# Shaping a nanobody against a Geosporobacter phosphohydrolase

The target was a phosphohydrolase from Geosporobacter, possibly one domain of a larger protein. Its site was mostly helical, mixing charged side chains with hydrophobic and aromatic ones.

Target sequence: MSIPSRKAALEMLLEAGQRNPGPWVEHSLNVAKAAEAIAKAYTKLDAEKAYILGCLHDIGRREGKTKLRHIIDGYDYLMKKGCTECARICLTHSFLLKDVEEALAENDCTDAETAFIQDFITKINYDDYDHLIQLCDGLALPSSLCIIEKRLVQNAIKKGVNELSVHKWKKELELKTYFEEQIGQSIYRLLPEFADSIYQ

Starting nanobody: QVQLQESGGGLVQPGGSLRLSCAASGSTSSIYAMGWYRQAPGKQREQVATIGRFGSTDYADSVKGRFTISRDNAKNTVYLQMNSLKPEDTAVYYCNAKSVVEGVPPTESWGQGTQVTVSS

Predicted structure:
């Protein structure tokens, strides 16, 4: 199966969270929730698939590696299970500019693994699901959803910036506008958690 | 095209060990996972152990703690170290490789199989 059932995806995430507990599990569920909400409003997308892709995008953190390597570990895990579309999202969700250097996390991959990631994202044509998870990853805190503008500032404070950060921010805001154009409303109207994040 | 050459099967006493090898050749850059499957007479083929391109492993419950899958990237070879062998491990063991190429559905390649017999 190119994607698992919703039940199977949640079971995989639960098992992964037992293996390596942490805030990344709730973050994954928040990405899944946001992706599902947007896909329900954008009828060209399958909301169940969007949920599943969000649910599993960080599954590589099951290995206890929280830096860049989670991308490769998630790909490897999901490919072995035949979940090839979910495995794709593990590699694509962090690279809006198709450049491994845009990630702020320490690169704990080998040179060969980094080259594989770069080659993969260079050759692939991102579709609406790649873009959806890229956007929703930016909307999710560990414990809640957040407007992208607040998330970007919080990330810059916690992790700093690099030469690509402003280009990545521009692209992320373009993705927000793109999906809002497809659904005819602000994505922030889709779930109360977005508005609630303003008061926190 | 991926070709798989298995070796290392044989007859062993209960409690003994064997190491299976599977060398891959041909279009090996398309391989994203390799593994071992086994089929006992009258039973369906079952997964024994798999290893992903980047080292993640999975094992059948019946072999956890006794079998170890590993790979040698320089030789394009995967190994199955089988320790504490039991009569119920008797089967033909098949190497499998899963491949993907852009724009083509994933495909599988199989070895010819190697007999493992655990005789009390």
């Amino acid at each position: 199966m190119s994607i698992p059932s919703r039940k199977a995806a949640l079971e995989m995430l639960l098992e992964a969270g037992q293996r390596n507990p942490g805030p990344w599990v709730e973050h994954s569920l928040n990405v899944a929730k946001a992706a599902e909400a947007i896909a329900k409003a954008y009828t060209k997308l399958d909301a169940e698939k969007a949920y599943i892709l969000g649910c599993l995008h960080d599954i590589g953190r099951r290995e206890g590696k929280t830096k860049l390597r989670h991308i490769i570990d998630g790909y490897d895990y999901l490919m072995k299970k035949g979940c090839t579309e979910c495995a794709r999202i593990c590699l694509t969700h962090s690279f809006l500019l198709k450049d491994v250097e845009e990630a702020l996390a320490e690169n704990d991959c080998t040179d060969a693994e980094t080259a594989f990631i770069q080659d993969f994202i260079t050759k692939i044509n991102y579709d609406d699901y790649d873009h959806l998870i890229q956007l929703c990853d930016g909307l999710a805190l560990p414990s809640s959803l957040c407007i992208i503008e607040k998330r970007l500032v919080q990330n810059a404070i916690k992790k700093g910036v690099n030469e690509l950060s402003v280009h990545k921010w521009k692209k992320e805001l373009e993705l927000k506008t793109y999906f809002e154009e497809q659904i005819g409303q602000s994505i922030y109207r889709l779930l109360p958690e977005f508005a609630d994040s303003i008061y926190q | 095209q991926v070709q798989l050459q298995e070796s290392g099967g044989g007859l062993v006493q209960p409690g003994g060990s064997l190491r299976l090898s599977c060398a891959a050749s041909g279009s090996t850059s398309s391989i994203y996972a390799m593994g071992w499957y086994r089929q006992a007479p009258g039973k369906q083929r079952e997964q024994v152990a798999t290893i992903g391109r980047f080292g993640s492993t999975d094992y059948a419950d019946s072999v956890k703690g006794r079998f170890t899958i590993s790979r040698d990237n320089a030789k394009n070879t995967v190994y199955l170290q089988m320790n504490s062998l039991k009569p119920e491990d008797t089967a033909v063991y098949y190497c499998n490789a899963k491949s993907v190429v852009e724009g083509v559905p994933p495909t599988e390649s199989w070895g010819q199989g190697t007999q493992v017999t655990v005789s009390s």

Numbering runs sequentially along each chain, not by an antibody scheme. All structures and binding effects here are model predictions, not experimental findings.

Initially, the nanobody's CDR2 backbone, from R53 to S56, hydrogen-bonded to target D76. Binder F54 lay against target I72, Y75, D76, E113 and F116, and binder D58 formed a salt bridge with target K80. Each variant was built on the incumbent, the best design so far.

## 1. S56→Y

With S56→Y in CDR2, predicted engagement was severely impaired. Serine had hydrogen-bonded to target D76 and K80, whereas tyrosine gave no reliable pose. Its ring was probably too bulky for this polar spot.

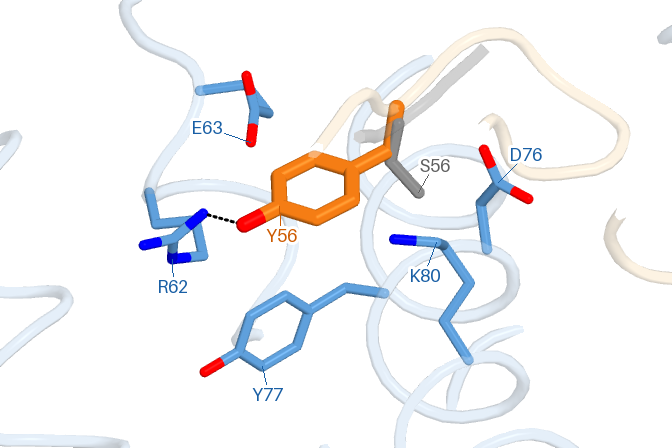
S56→Y beside target R62, D76 and K80, with the old side chain gray, the new one orange and target residues blue. These views use one predicted model apiece and draw its polar contacts as dashes; the text follows the consensus of the predictions, so the two can differ.

## 2. G55→T, S56→N, V100→I

By the model's reckoning, the G55→T, S56→N, V100→I variant bound far more weakly than the incumbent. No convincing complex emerged. Two substitutions altered the turn holding target D76, while the third, in CDR3, replaced a residue that only grazed target M79. Their effects could not be separated.

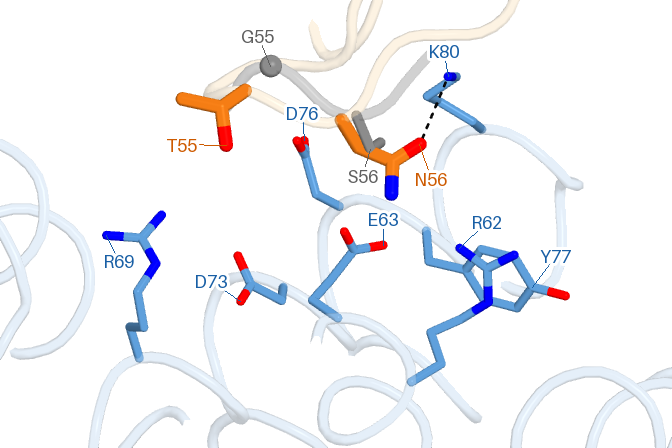
S56→N and G55→T near target D73, D76 and K80.

## 3. I51→N, G55→L, D58→Q

The I51→N, G55→L, D58→Q change badly hurt predicted binding and left the pose uncertain. Binder I51 had scarcely reached target K80, but glutamine removed the charge paired with that lysine. Leucine may also have strained the glycine turn.

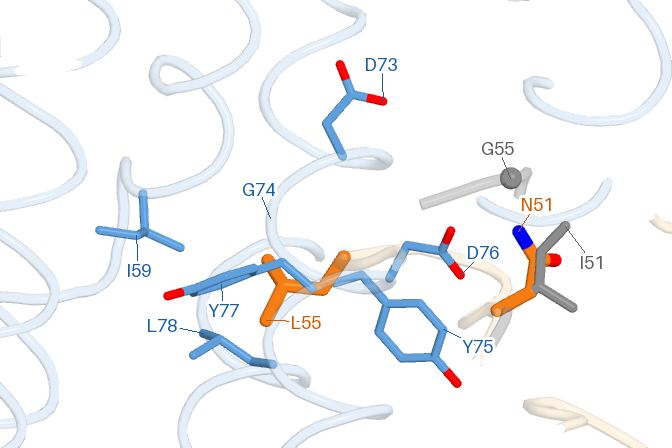
G55→L and I51→N with target D73, Y75, D76 and Y77.

## 4. S56→T

The modelled grip of the S56→T variant tightened. Threonine kept serine's hydrogen bonds to target D76 and K80, added a backbone bond to K80, and extended its packing to E63 and D73. Binder D58 also gained a salt bridge with target R62. The extra methyl group probably filled space while preserving the hydroxyl's role. This variant became the incumbent.

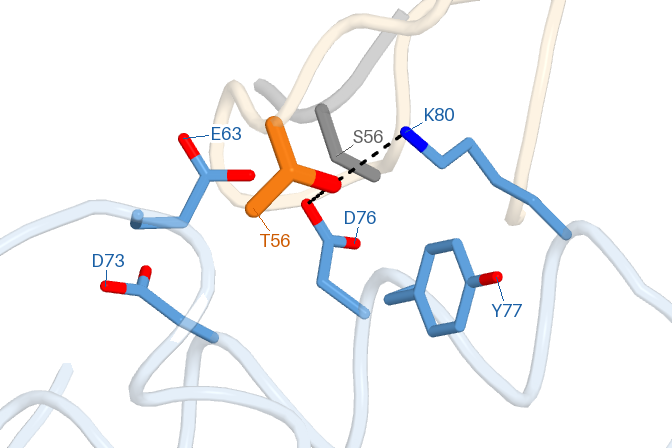
S56→T among target E63, D73, D76 and K80.

## 5. F54→S, T57→L, K98→N

For the F54→S, T57→L, K98→N variant, predicted affinity declined steeply. The nanobody docked differently. Serine still met target Y75, D76 and F116 but lost phenylalanine's contacts with I72 and E113. Binder positions 57 and 98, previously marginal, made no lasting contact. Losing the ring was a plausible cause, though not an isolated one.

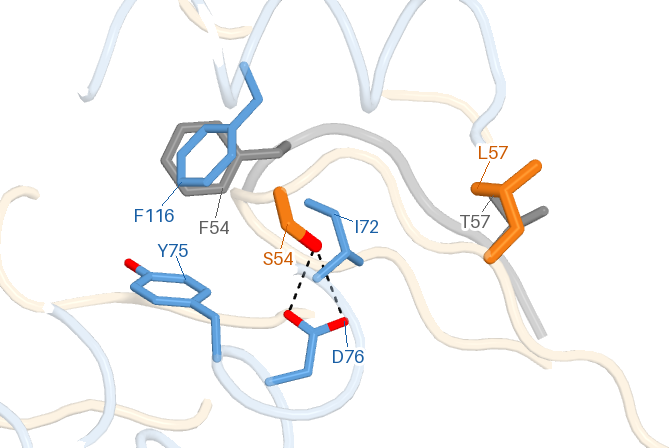
F54→S and T57→L with target I72, Y75, D76 and F116.

## 6. Y32→F, F54→Y, D58→S

The computed interaction of the Y32→F, F54→Y, D58→S variant lost much of the incumbent's strength. The nanobody moved to another surface: its residue 32 left target M79 for V100 and Q118, and its residue 54 settled by target E101, L164 and H167. Serine gave up aspartate's salt bridges to target R62 and K80. Even chemically modest substitutions, taken together, displaced the binder.

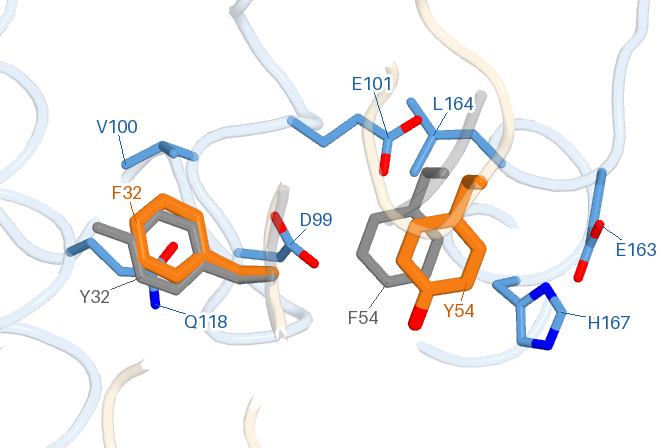
F54→Y and Y32→F with target V100, E101, Q118 and H167.

## 7. F54→V

With F54→V, modelled engagement was greatly impaired, and no dependable pose remained. Valine is hydrophobic but short, and probably could not span target I72, Y75 and F116 as the ring had.

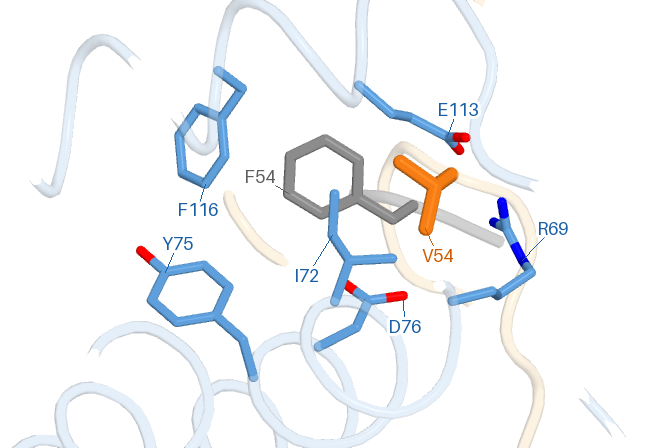
F54→V facing target I72, Y75, E113 and F116.

## 8. G55→T, T57→W, D58→W

The model judged the G55→T, T57→W, D58→W variant a far weaker binder. In a shifted pose, binder T55 and W57 hydrogen-bonded to target D76, W57 rested on M79 and K80, and binder E102 paired with target R88. However, position 58 lost its salt bridges, and the backbone at 53 and 54 released target D76. The new contacts apparently could not replace the old network.

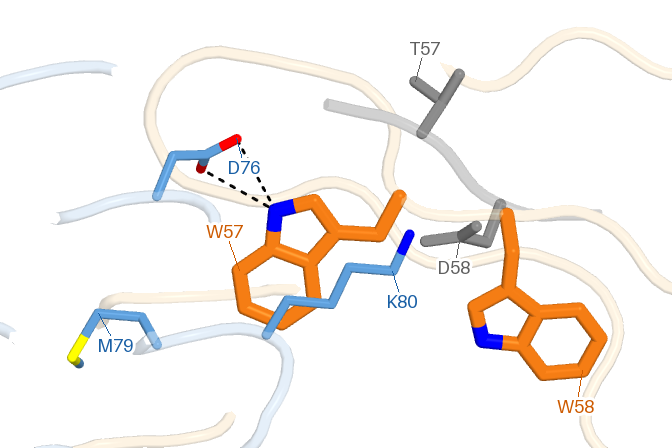
T57→W and D58→W near target D76, M79 and K80.

## 9. Y32→M, R53→K, P106→I

The Y32→M, R53→K, P106→I change helped predicted binding. Methionine in CDR1 kept tyrosine's contact with target M79, and lysine kept arginine's with D76 and F116. In CDR3, isoleucine reached target T84, where proline had made no lasting contact. Binder T50 and K98 now leaned on target K80, and binder D58 added a salt bridge to target R19. The broader interface may explain the gain, but no single substitution could be credited. All three entered the incumbent.

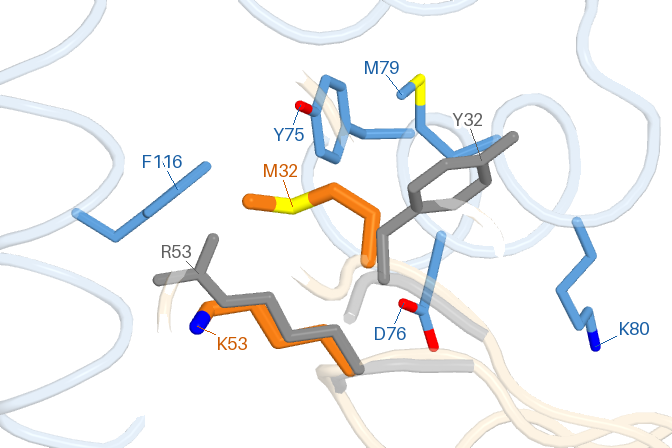
Y32→M and R53→K beside target D76, M79 and F116.

## 10. F54→P

The predicted grip of the F54→P variant loosened drastically, leaving no credible pose. Proline lacks both the aromatic ring and a backbone NH, so it probably compromised the packing and the hydrogen bond to target D76 together.

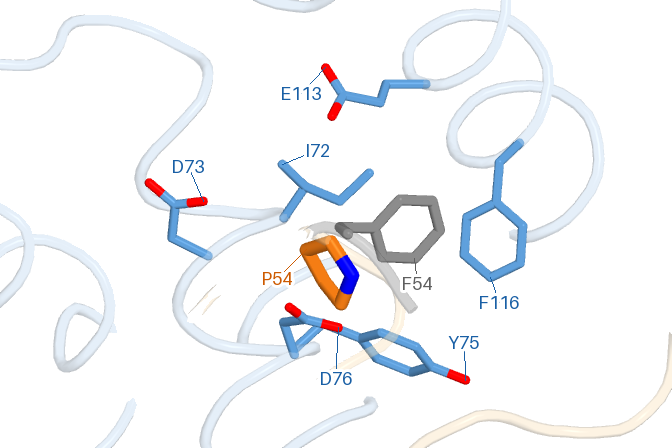
F54→P with target I72, Y75, D76 and F116.

## 11. F54→P, G55→N, D58→R

For the F54→P, G55→N, D58→R variant, computed affinity fell sharply. The nanobody could not be placed reliably. Proline alone had already done as much, so little could be learned about the other two, although arginine would be expected to repel target R19, R62 and K80.

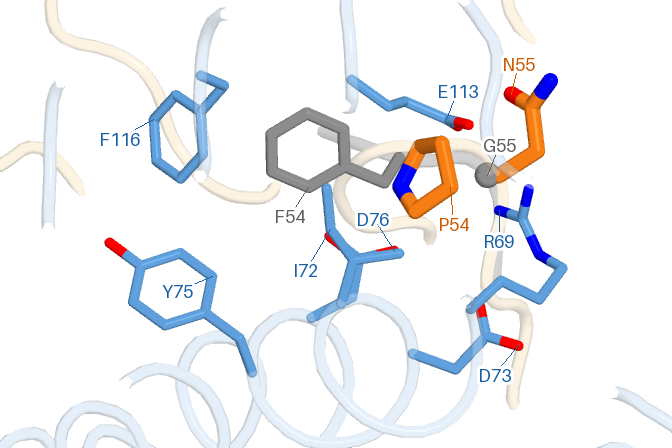
F54→P and G55→N near target I72, Y75 and D76.

## 12. I51→V, G52→T, F54→Y

The modelled interaction of the I51→V, G52→T, F54→Y variant was far weaker than the incumbent's, with no settled pose. Binder I51 and G52 had only brushed the target, but might have shaped CDR2. Tyrosine also added a hydroxyl to the ring facing target I72 and F116. Any of these could have been responsible.

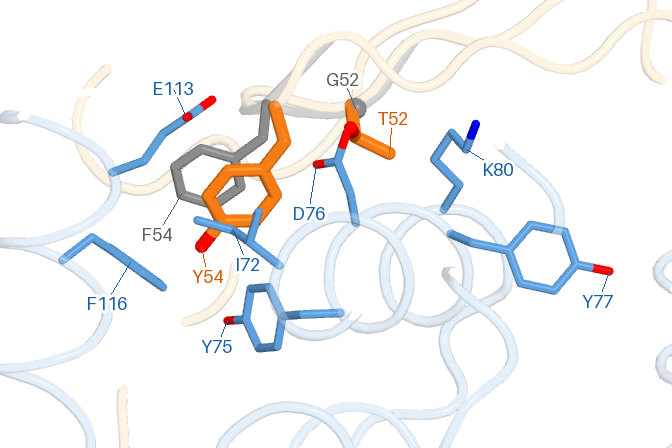
F54→Y and G52→T with target I72, D76, K80 and F116.

## 13. K98→G

With K98→G in CDR3, predicted engagement was heavily impaired, and the docking became unreliable. Lysine had lain against target K80, a contact that hardly explains so large a loss. Glycine may also have made the loop too flexible.

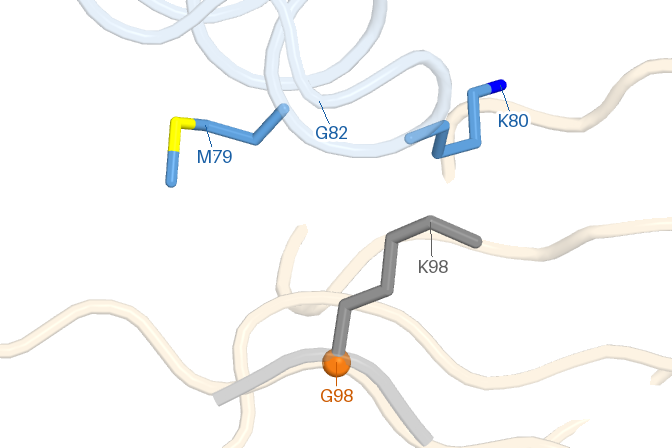
K98→G near target M79, K80 and G82.

## 14. A33→T, K53→V, V100→Y

In the model, the A33→T, K53→V, V100→Y variant was a much poorer binder, without a trustworthy pose. Threonine added bulk where alanine met target K80, valine shortened the side chain lying on target F116, and tyrosine enlarged a marginal contact with target M79. The cause remained unresolved.

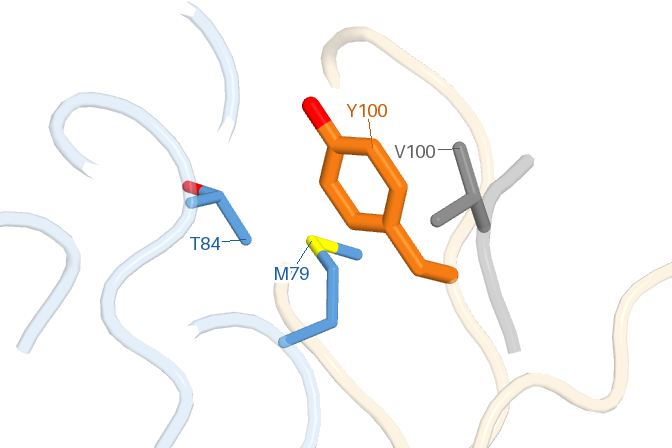
V100→Y near target M79 and T84.

## 15. G55→S, T56→R, D58→N

The G55→S, T56→R, D58→N change greatly hurt computed binding, and no clear pose was found. It altered the turn at target D76, replaced the hydroxyl linking D76 and K80, and removed the charge facing R19, R62 and K80. Together these probably dismantled CDR2's polar network.

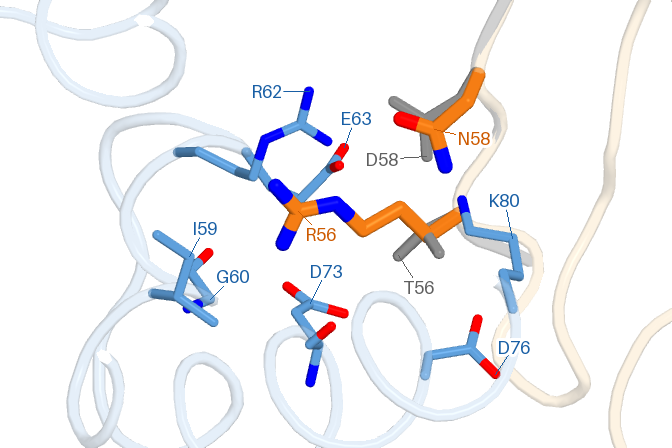
T56→R and D58→N among target R62, E63, D76 and K80.

## 16. V100→L

The predicted grip of the V100→L variant neither tightened nor loosened appreciably. The longer leucine rested on target M79, which valine had only skimmed, but this peripheral contact apparently added little. The incumbent kept valine.

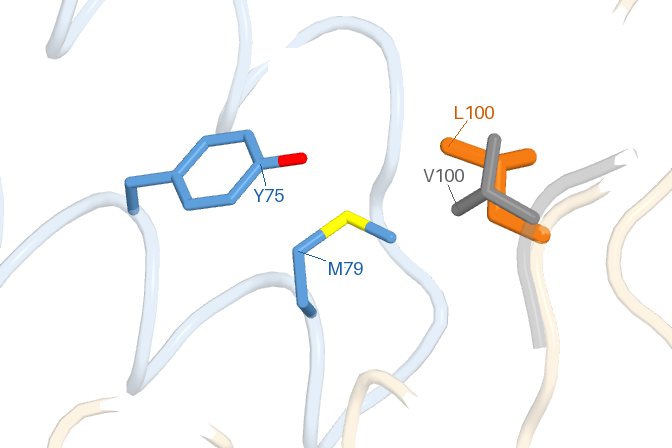
V100→L beside target Y75 and M79.

## What the predictions favored

The best design was variant 9, carrying Y32→M, R53→K, S56→T and P106→I. It had a confidently modelled interface and was predicted to bind far better than the starting nanobody.

Final sequence: QVQLQESGGGLVQPGGSLRLSCAASGSTSSIMAMGWYRQAPGKQREQVATIGKFGTTDYADSVKGRFTISRDNAKNTVYLQMNSLKPEDTAVYYCNAKSVVEGVPITESWGQGTQVTVSS

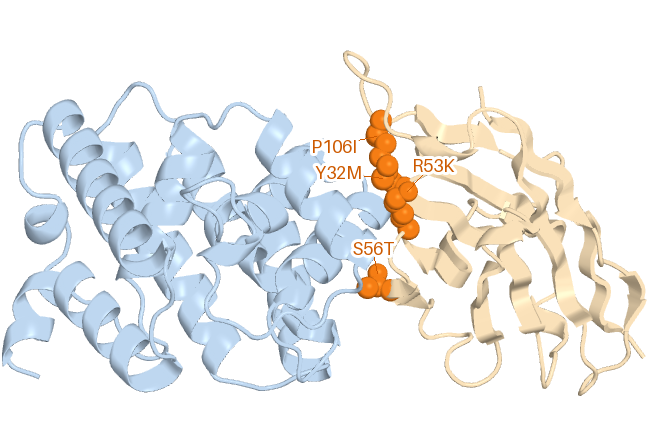
The final complex, with the target pale blue, the binder pale orange and side chains differing from the start as orange spheres.

The predictions favored a CDR2 whose backbone cradled target D76, with phenylalanine at 54 covering target I72, Y75 and F116, and threonine at 56 linking target D76 and K80. Glycine at 55 and aspartate at 58, the latter facing three basic target residues, also seemed worth keeping, although neither was changed alone.

Around that core, the favored binder had lysine at 53 and 98, with hydrophobic M32 and I106 against target M79 and T84. Position 100 accepted valine or leucine. The clearest things to avoid were valine or proline at 54, a bulky ring at 56 and glycine at 98.